Researcher: The target is an acyl-CoA N-acyltransferase from a flowering plant (Magnoliopsida). Its site is a patch of strands bordered by helices and loops, and the binder is an antibody Fv, numbered sequentially along each chain.

Target: MATSGAATGSSSPPEGEVPKIVWNERQGRFETEDKKAYLGYVLRQDGKVMDIVHTFVPSSKRGMGLASHLCVAAFNHAESHSLSVIPSCSYVSARDLRVEA

Starting Fv: VH: EVQLVQSGAEVKKPGSSVKVSCKASGGTFRRYGVSWVRQAPGQGLEWMGVIQLINGTTNYAQKFQGRVTITADESTSTAYMELSSLRSEDTAVYYCARFFRFSFESEYWGQGTLVTVSS VL: NFMLTQPHSVSESPGKTVTISCTRSSGQIADSQVQWYQQRPGSAPTTVIYEDDKRPSGVPDRFSGSIDSSSNSASLTISGLKTEDEADYYCQSYSVPLSPSVFGGGTKLTVL

Here is the predicted structure of the unmutated complex.
Amino acid sequence: MATSGAATGSSSPPEGEVPKIVWNERQGRFETEDKKAYLGYVLRQDGKVMDIVHTFVPSSKRGMGLASHLCVAAFNHAESHSLSVIPSCSYVSARDLRVEA
Amino acid sequence: EVQLVQSGAEVKKPGSSVKVSCKASGGTFRRYGVSWVRQAPGQGLEWMGVIQLINGTTNYAQKFQGRVTITADESTSTAYMELSSLRSEDTAVYYCARFFRFSFESEYWGQGTLVTVSS
Amino acid sequence: NFMLTQPHSVSESPGKTVTISCTRSSGQIADSQVQWYQQRPGSAPTTVIYEDDKRPSGVPDRFSGSIDSSSNSASLTISGLKTEDEADYYCQSYSVPLSPSVFGGGTKLTVL
């Protein structure tokens, strides 16, 4: 569950167990604090488009919804910065992004 | 069709330095990292270090810290590995490997460069 | 910081299944990625498994990877073994994404 305000109506996530997602601008990714799970992006069109190209969650962290939390963080960031999103990553492109955000 | 072409074999004396080049064709330079791996005769693969081409950030194996320098030139799409204070134990085939900076899915390896250190 | 231990050699007959292990000495193997490389004599390595259990395009599905958290190990499994699978195999992992990297000692696979 993201600590940054998730925009979805599904705001009744479990208590404060939402993993903190940190923006790593230098490496172009959103990641857990321990850096072990991440969502990578490339900026296109003079920084107006965020192309989400990869998502990785290690096996020890599966089943916690981390890929979803990483996506939410990226889309919230893009929205607040008026960026368009291209979901090139197969995980992200297969989701209903409007529902999860 | 991605090709990594390394510079040719070298024979070096102990105490000298060697600089191996790795020229990449295809793909956008900044999407990649380049790692350097060596293999002594009859031995396994040994990681030396990496450079991230987006920003030039490097990380070196502790064994080589202080002796290895990895650099890159975006204008020529070429990465370099320089190893100083050479010893006979540095005789090996040196490989570069280019990978997508988020995943090893599309990893490509150079042909290898034999460096022989002898008197 | 950590080591990856592989058996020195394994052998098996054509058509059979072989499993090559890769045991991590410290830290959790399940907290990182594991890659597997195939190296034939005189050639550079090629990737057969990345991110624990994924195959690059062109690698047949008889190659599979897995993680066992309880033994702190990864495994490469090759089913339907062919003589062309005879090669050296290396695992690789790291503590932090893409840095630092560690290779296992390598395993010579003989197909008899």

Modeller: Every structure and binding outcome here is a computer prediction, with nothing measured.

Researcher: What does aspartate in place of heavy Thr57, in CDR-H2, do?

Modeller: It is predicted to stabilize the complex, and this variant becomes the baseline, the design that further edits build on. Threonine hydrogen-bonds to target Arg26. Aspartate makes that a salt bridge and adds a hydrogen bond to target Gln27, so a negative charge appears to suit this helical edge.

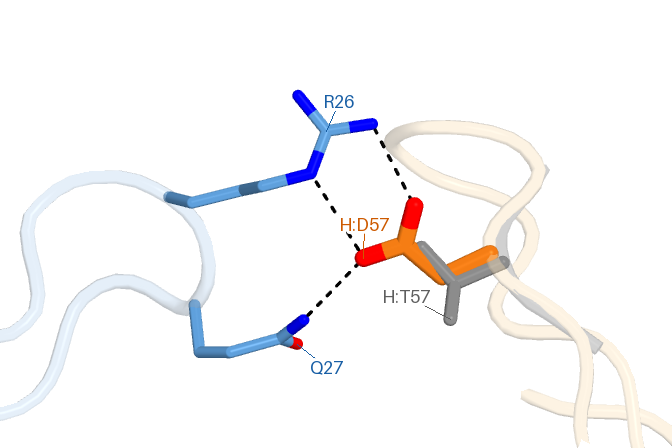
Aspartate (orange) in place of heavy Thr57 (gray), with target Arg26 and Gln27 (blue). In every panel, a dashed line is a polar contact in that particular model; only those that persist from model to model count as bonds in the text.

Researcher: And tryptophan in place of light Ser32, in CDR-L1?

Modeller: Predicted binding is about the same, so serine stays. It only grazes target Phe56 and Pro58, whereas tryptophan rests against target Lys36. Light Leu98 gains packing on target Tyr38, but heavy Phe102, heavy Phe104 and light Val96 each lose some, and the changes may cancel.

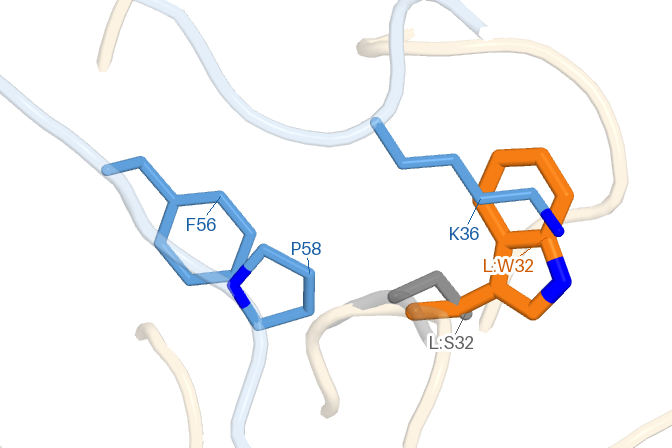
Tryptophan in place of light Ser32, with target Lys36, Phe56 and Pro58.

Researcher: What about asparagine in place of heavy Gln52, in CDR-H2?

Modeller: That variant is expected to be a weaker binder and is set aside. Glutamine only brushes target Gln27, and the shorter amide yields no reliable model of the complex, so the contacts leave the loss unexplained.

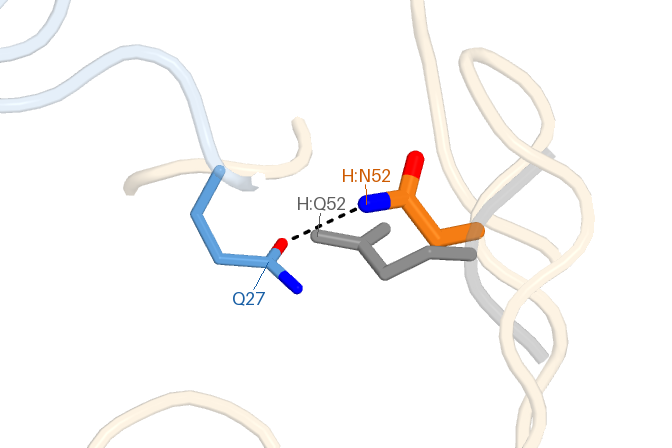
Asparagine in place of heavy Gln52, with target Gln27.

Researcher: How does arginine in place of light Ser32 fare?

Modeller: It is predicted to destabilize the complex greatly, and the baseline holds. There is no trustworthy structure to inspect. Since bulky tryptophan is tolerated here, charge is a likelier cause than size: arginine would bring a positive group near target Lys36.

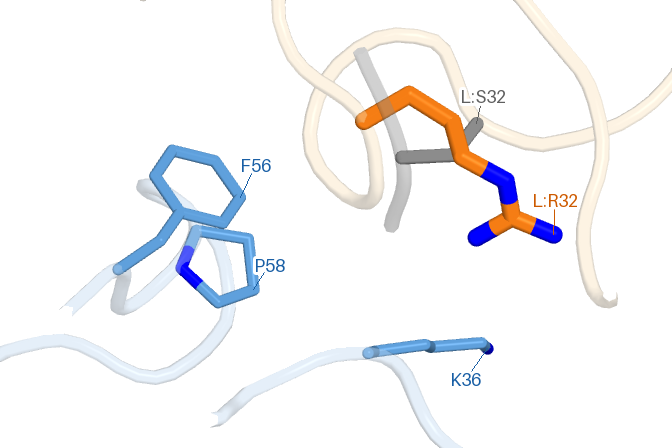
Arginine in place of light Ser32, with target Lys36, Phe56 and Pro58.

Researcher: Next door in CDR-L1, what happens with glutamine in place of light Asp31?

Modeller: The variant is predicted to bind far more weakly, so aspartate stays. It lies against target Lys36, forms a salt bridge with it and hydrogen-bonds to target Ser60. Glutamine's placement is uncertain, but a neutral amide cannot keep the salt bridge, which plausibly accounts for the loss.

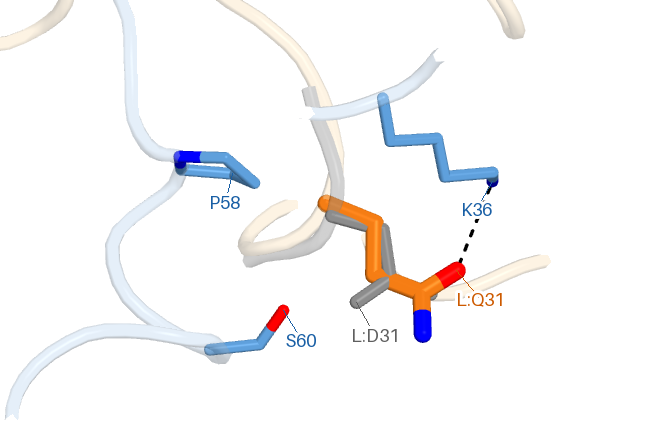
Glutamine in place of light Asp31, with target Lys36, Pro58 and Ser60.

Researcher: And methionine in place of light Asp31?

Modeller: This too is expected to be a much weaker binder, and it is dropped. No dependable arrangement emerges. Methionine offers neither a charge for target Lys36 nor a good hydrogen-bond partner for target Ser60, consistent with this baseline relying on aspartate's carboxylate.

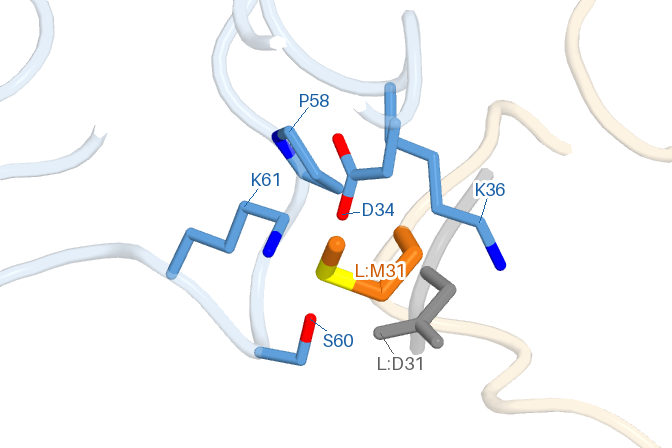
Methionine in place of light Asp31, overlaid on the earlier design's pose, with target Asp34, Lys36, Pro58, Ser60 and Lys61.

Researcher: What does aspartate in place of light Ser32 do?

Modeller: This variant is predicted to bind more tightly and becomes the baseline. Where serine hardly meets the target, aspartate forms a salt bridge with target Lys36, taking it over from light Asp31. Position 32 may simply be better placed for that pairing. Meanwhile, heavy Arg101 moves its hydrogen bond from the backbone of target Gln27 to that of Tyr41, and heavy Phe102 replaces heavy Phe104 against target Tyr38.

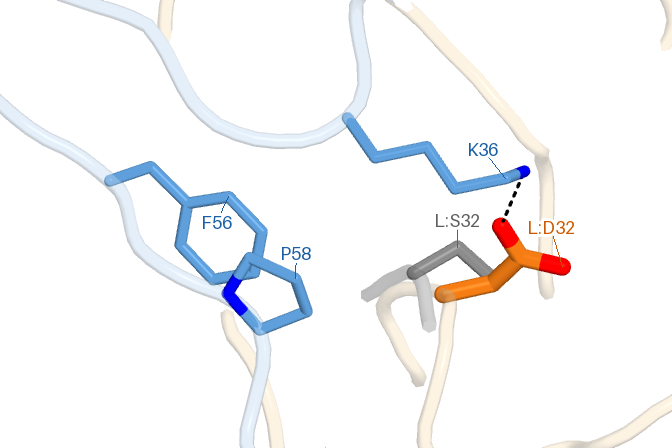
Aspartate in place of light Ser32, with target Lys36, Phe56 and Pro58.

Researcher: In CDR-L3, how about phenylalanine in place of light Leu98?

Modeller: The predicted stability of the complex is essentially unchanged, and leucine remains. Either side chain merely skims target Gln27, so the ring seems to find little to grip. Hydrogen bonds from the heavy chain rearrange around target Arg26, Gln27 and Tyr41 with no apparent net benefit.

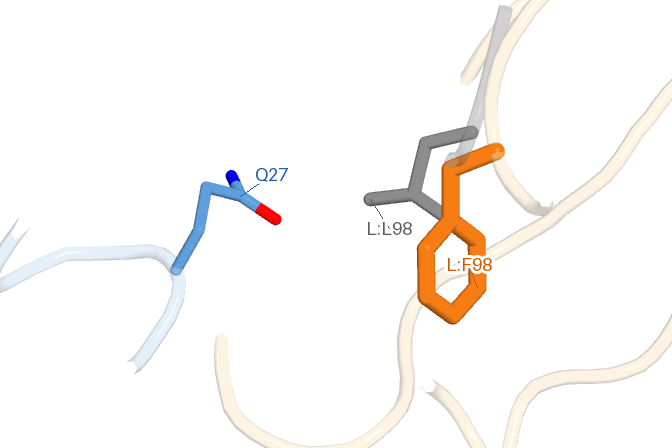
Phenylalanine in place of light Leu98, with target Gln27.

Researcher: And glycine in place of light Tyr94, in the same loop?

Modeller: The edit is predicted to stabilize the complex and joins the baseline. Neither residue has a lasting contact with the target. Heavy Gln52 gains a hydrogen bond to target Gln27, while heavy Asn55, Asp57 and Arg101 lose hydrogen bonds, so the contacts don't explain the gain. Removing the ring might let the loop settle differently.

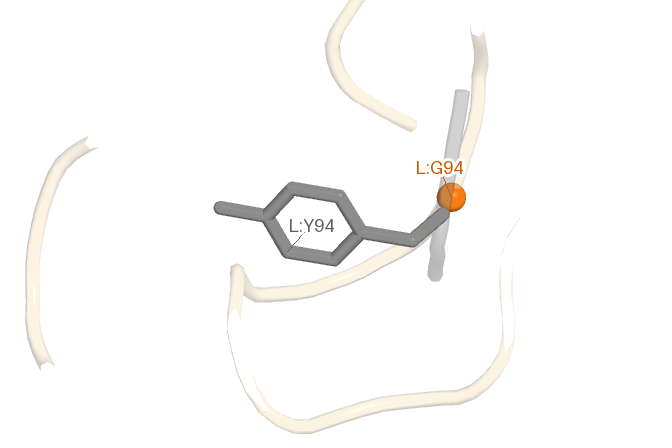
Glycine in place of light Tyr94, with no target residue near enough to draw.

Researcher: What follows from glycine in place of light Asp32?

Modeller: A much weaker binder is expected, so Asp32 is kept. Glycine gives up the salt bridge to target Lys36 and scarcely reaches target Phe56 and Pro58. Light Gln33 also loses its hydrogen bond to target Tyr38. Light Asp31 pairs with the lysine again, but apparently cannot compensate, and glycine's flexibility may also loosen the loop.

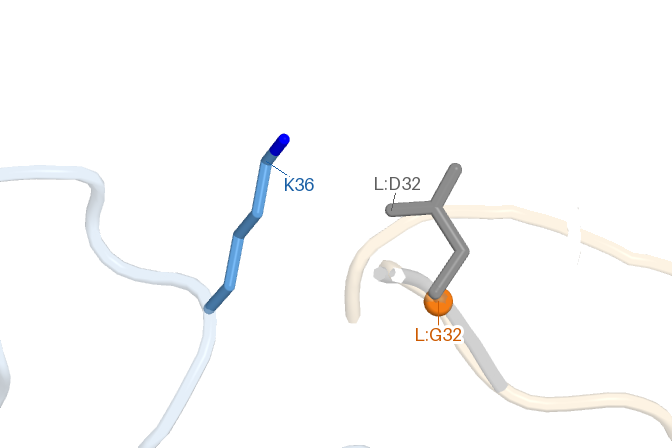
Glycine in place of light Asp32, with target Lys36.

Researcher: What about phenylalanine in place of heavy Ser103, in CDR-H3, together with glutamine in place of light Leu98?

Modeller: Together they are predicted to destabilize the complex severely, and neither is retained. Serine sits against target His54, while phenylalanine spreads across target Tyr41, Val42, Val53 and His54. Glutamine trades a faint contact with target Gln27 for one with Lys36. Broader contact need not mean a better fit, though this variant cannot show which edit is responsible.

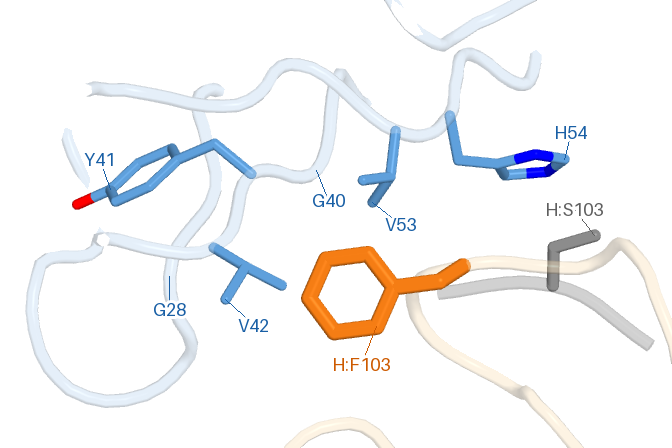
Phenylalanine in place of heavy Ser103, with the old binder overlaid on the new pose and target Gly28, Gly40, Tyr41, Val42, Val53 and His54.

Researcher: And tyrosine in place of heavy Ser103, alone?

Modeller: That variant is predicted to bind far more weakly, leaving the baseline as it is. Tyrosine leans on target His54 as serine does, and heavy Asn55 and Asp57 even gain contacts around target Arg26 and Gln27. The contacts reveal no cause, but a large ring may strain the fit of CDR-H3.

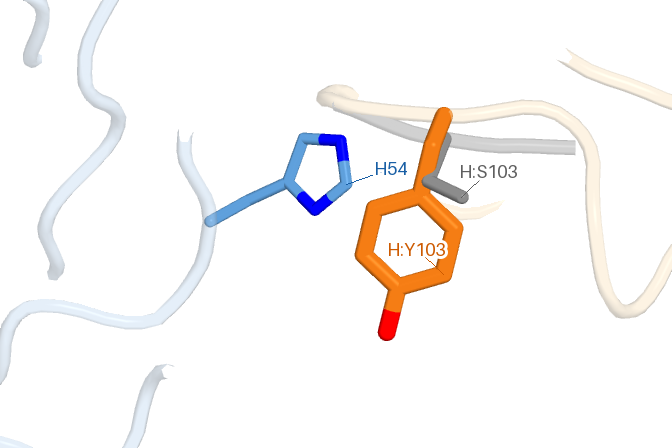
Tyrosine in place of heavy Ser103, with target His54.

Researcher: How does isoleucine in place of heavy Ser103 compare?

Modeller: It is also expected to give a much weaker binder, so serine stays. The complex cannot be modelled with confidence. Isoleucine, tyrosine and phenylalanine are all larger and more hydrophobic than serine, which suggests that the spot beside target His54 suits a small polar residue.

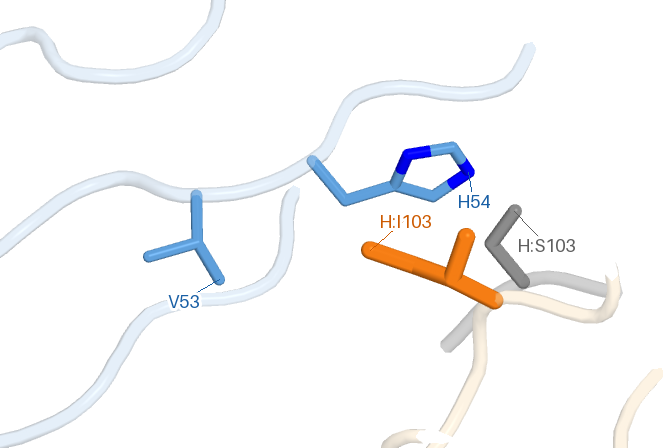
Isoleucine in place of heavy Ser103, with target Val53 and His54.

Researcher: Back in CDR-L1, what does tryptophan in place of light Gln33 do?

Modeller: It is predicted to destabilize the complex sharply and is not kept. Glutamine both hydrogen-bonds to target Tyr38 and lies against target Phe56, while tryptophan keeps only the packing. Light Ser95 gains a hydrogen bond to target Lys36 and light Pro97 meets target Tyr38, but these seem not to offset the lost amide or the added bulk.

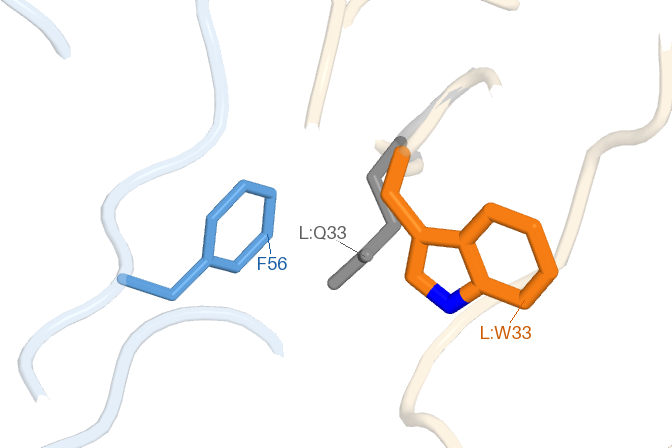
Tryptophan in place of light Gln33, with the old binder overlaid on the new pose and target Phe56.

Researcher: And tryptophan in place of light Glu51, in CDR-L2?

Modeller: The variant is predicted to bind much more weakly, so glutamate remains. It hydrogen-bonds to target His54 while resting on target Phe56. With tryptophan the binding geometry is unresolved, but the rigid ring probably cannot reproduce that polar contact and may crowd the site.

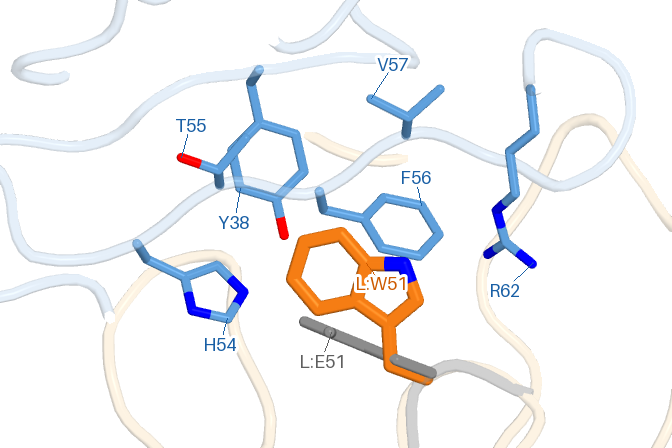
Tryptophan in place of light Glu51, overlaid on the earlier design's pose, with target Tyr38, His54, Thr55, Phe56, Val57 and Arg62.

Researcher: What about methionine in place of heavy Phe102, in CDR-H3?

Modeller: A far weaker binder is expected, and the baseline keeps phenylalanine. It nestles among target Gly28, Arg29, Tyr38, Gly40, Tyr41, Val53 and His54. Methionine preserves the backbone hydrogen bond to target Tyr38 but packs only against Gly40 and His54. The target's glycines probably leave a hollow that a broad, flat ring fills better than a thin, flexible chain.

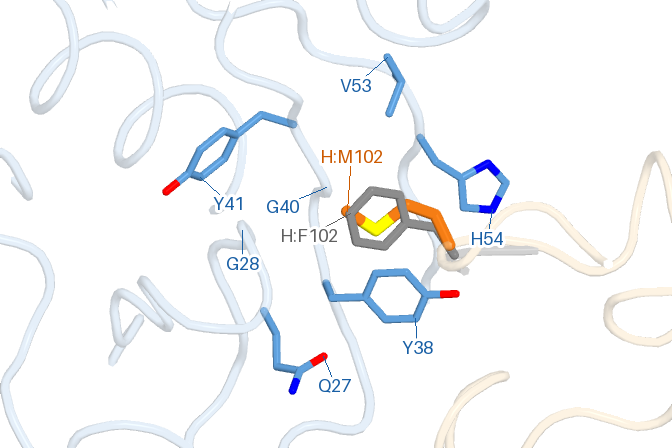
Methionine in place of heavy Phe102, with target Gln27, Gly28, Tyr38, Gly40, Tyr41, Val53 and His54.

Researcher: What happens with aspartate in place of heavy Arg31, in CDR-H1, plus aspartate in place of light Val96, in CDR-L3?

Modeller: This variant is predicted to bind more tightly, and both edits enter the baseline. Light Asp96 keeps valine's packing against target Tyr38 and adds a salt bridge to target Arg29. Heavy Arg31 has no steady contact, and its replacement just grazes target Val42. However, that arginine lies near target Arg44 in the starting design, so reversing its charge may ease repulsion. Hydrogen bonds also form from heavy Arg101 to the backbone of target Tyr41 and from light Ser95 to target Lys36. Neither edit can be credited alone.

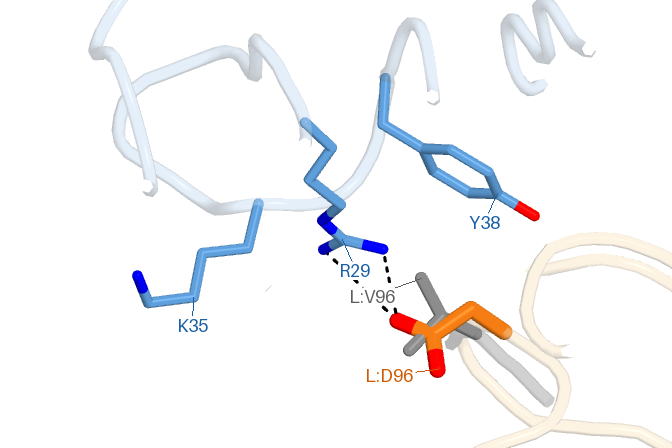
Aspartate in place of light Val96, with target Arg29, Lys35 and Tyr38.

Researcher: Which design is best overall?

Modeller: That one, which is expected to be a far stronger binder than the start and has a confidently modelled interface. It carries heavy Asp31 and Asp57 with light Asp32, Gly94 and Asp96.

Final Fv: VH: EVQLVQSGAEVKKPGSSVKVSCKASGGTFRDYGVSWVRQAPGQGLEWMGVIQLINGDTNYAQKFQGRVTITADESTSTAYMELSSLRSEDTAVYYCARFFRFSFESEYWGQGTLVTVSS VL: NFMLTQPHSVSESPGKTVTISCTRSSGQIADDQVQWYQQRPGSAPTTVIYEDDKRPSGVPDRFSGSIDSSSNSASLTISGLKTEDEADYYCQSGSDPLSPSVFGGGTKLTVL

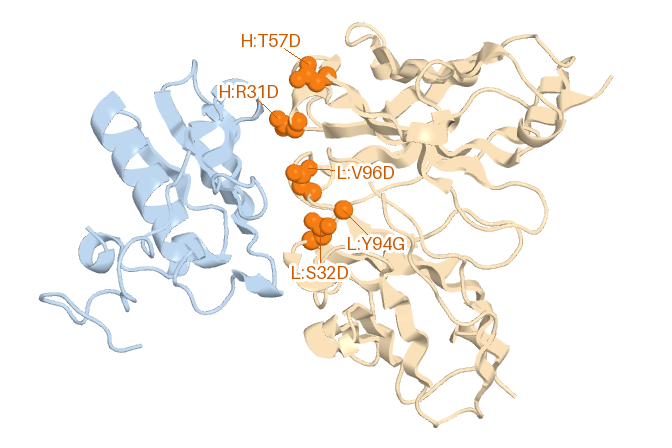
The whole final complex, with the target pale blue, the binder pale orange and side chains that differ from the start as orange spheres.

Researcher: So what does this target want from a binder?

Modeller: The predictions favor an aromatic center ringed by acidic side chains. Heavy Phe102 covers the strand surface around target Gly28 and Gly40, with heavy Phe100 on target Val53. Around them, aspartates meet the target's positive charges: heavy 57 pairs with Arg26, light 32 with Lys36, light 52 with Arg62 and light 96 with Arg29.

They also favor keeping light Gln33 and Glu51, polar residues that hydrogen-bond while lying against target Phe56, and light Asp31, which joins the backbone of light Ala30 in holding target Ser60. Small residues are preferred at heavy 103 and light 94. The edits to avoid are bulk at heavy 103, tryptophan at light 33 or 51, arginine or glycine at light 32, neutral replacements for light Asp31, shortening heavy Gln52 and removing the ring of heavy Phe102.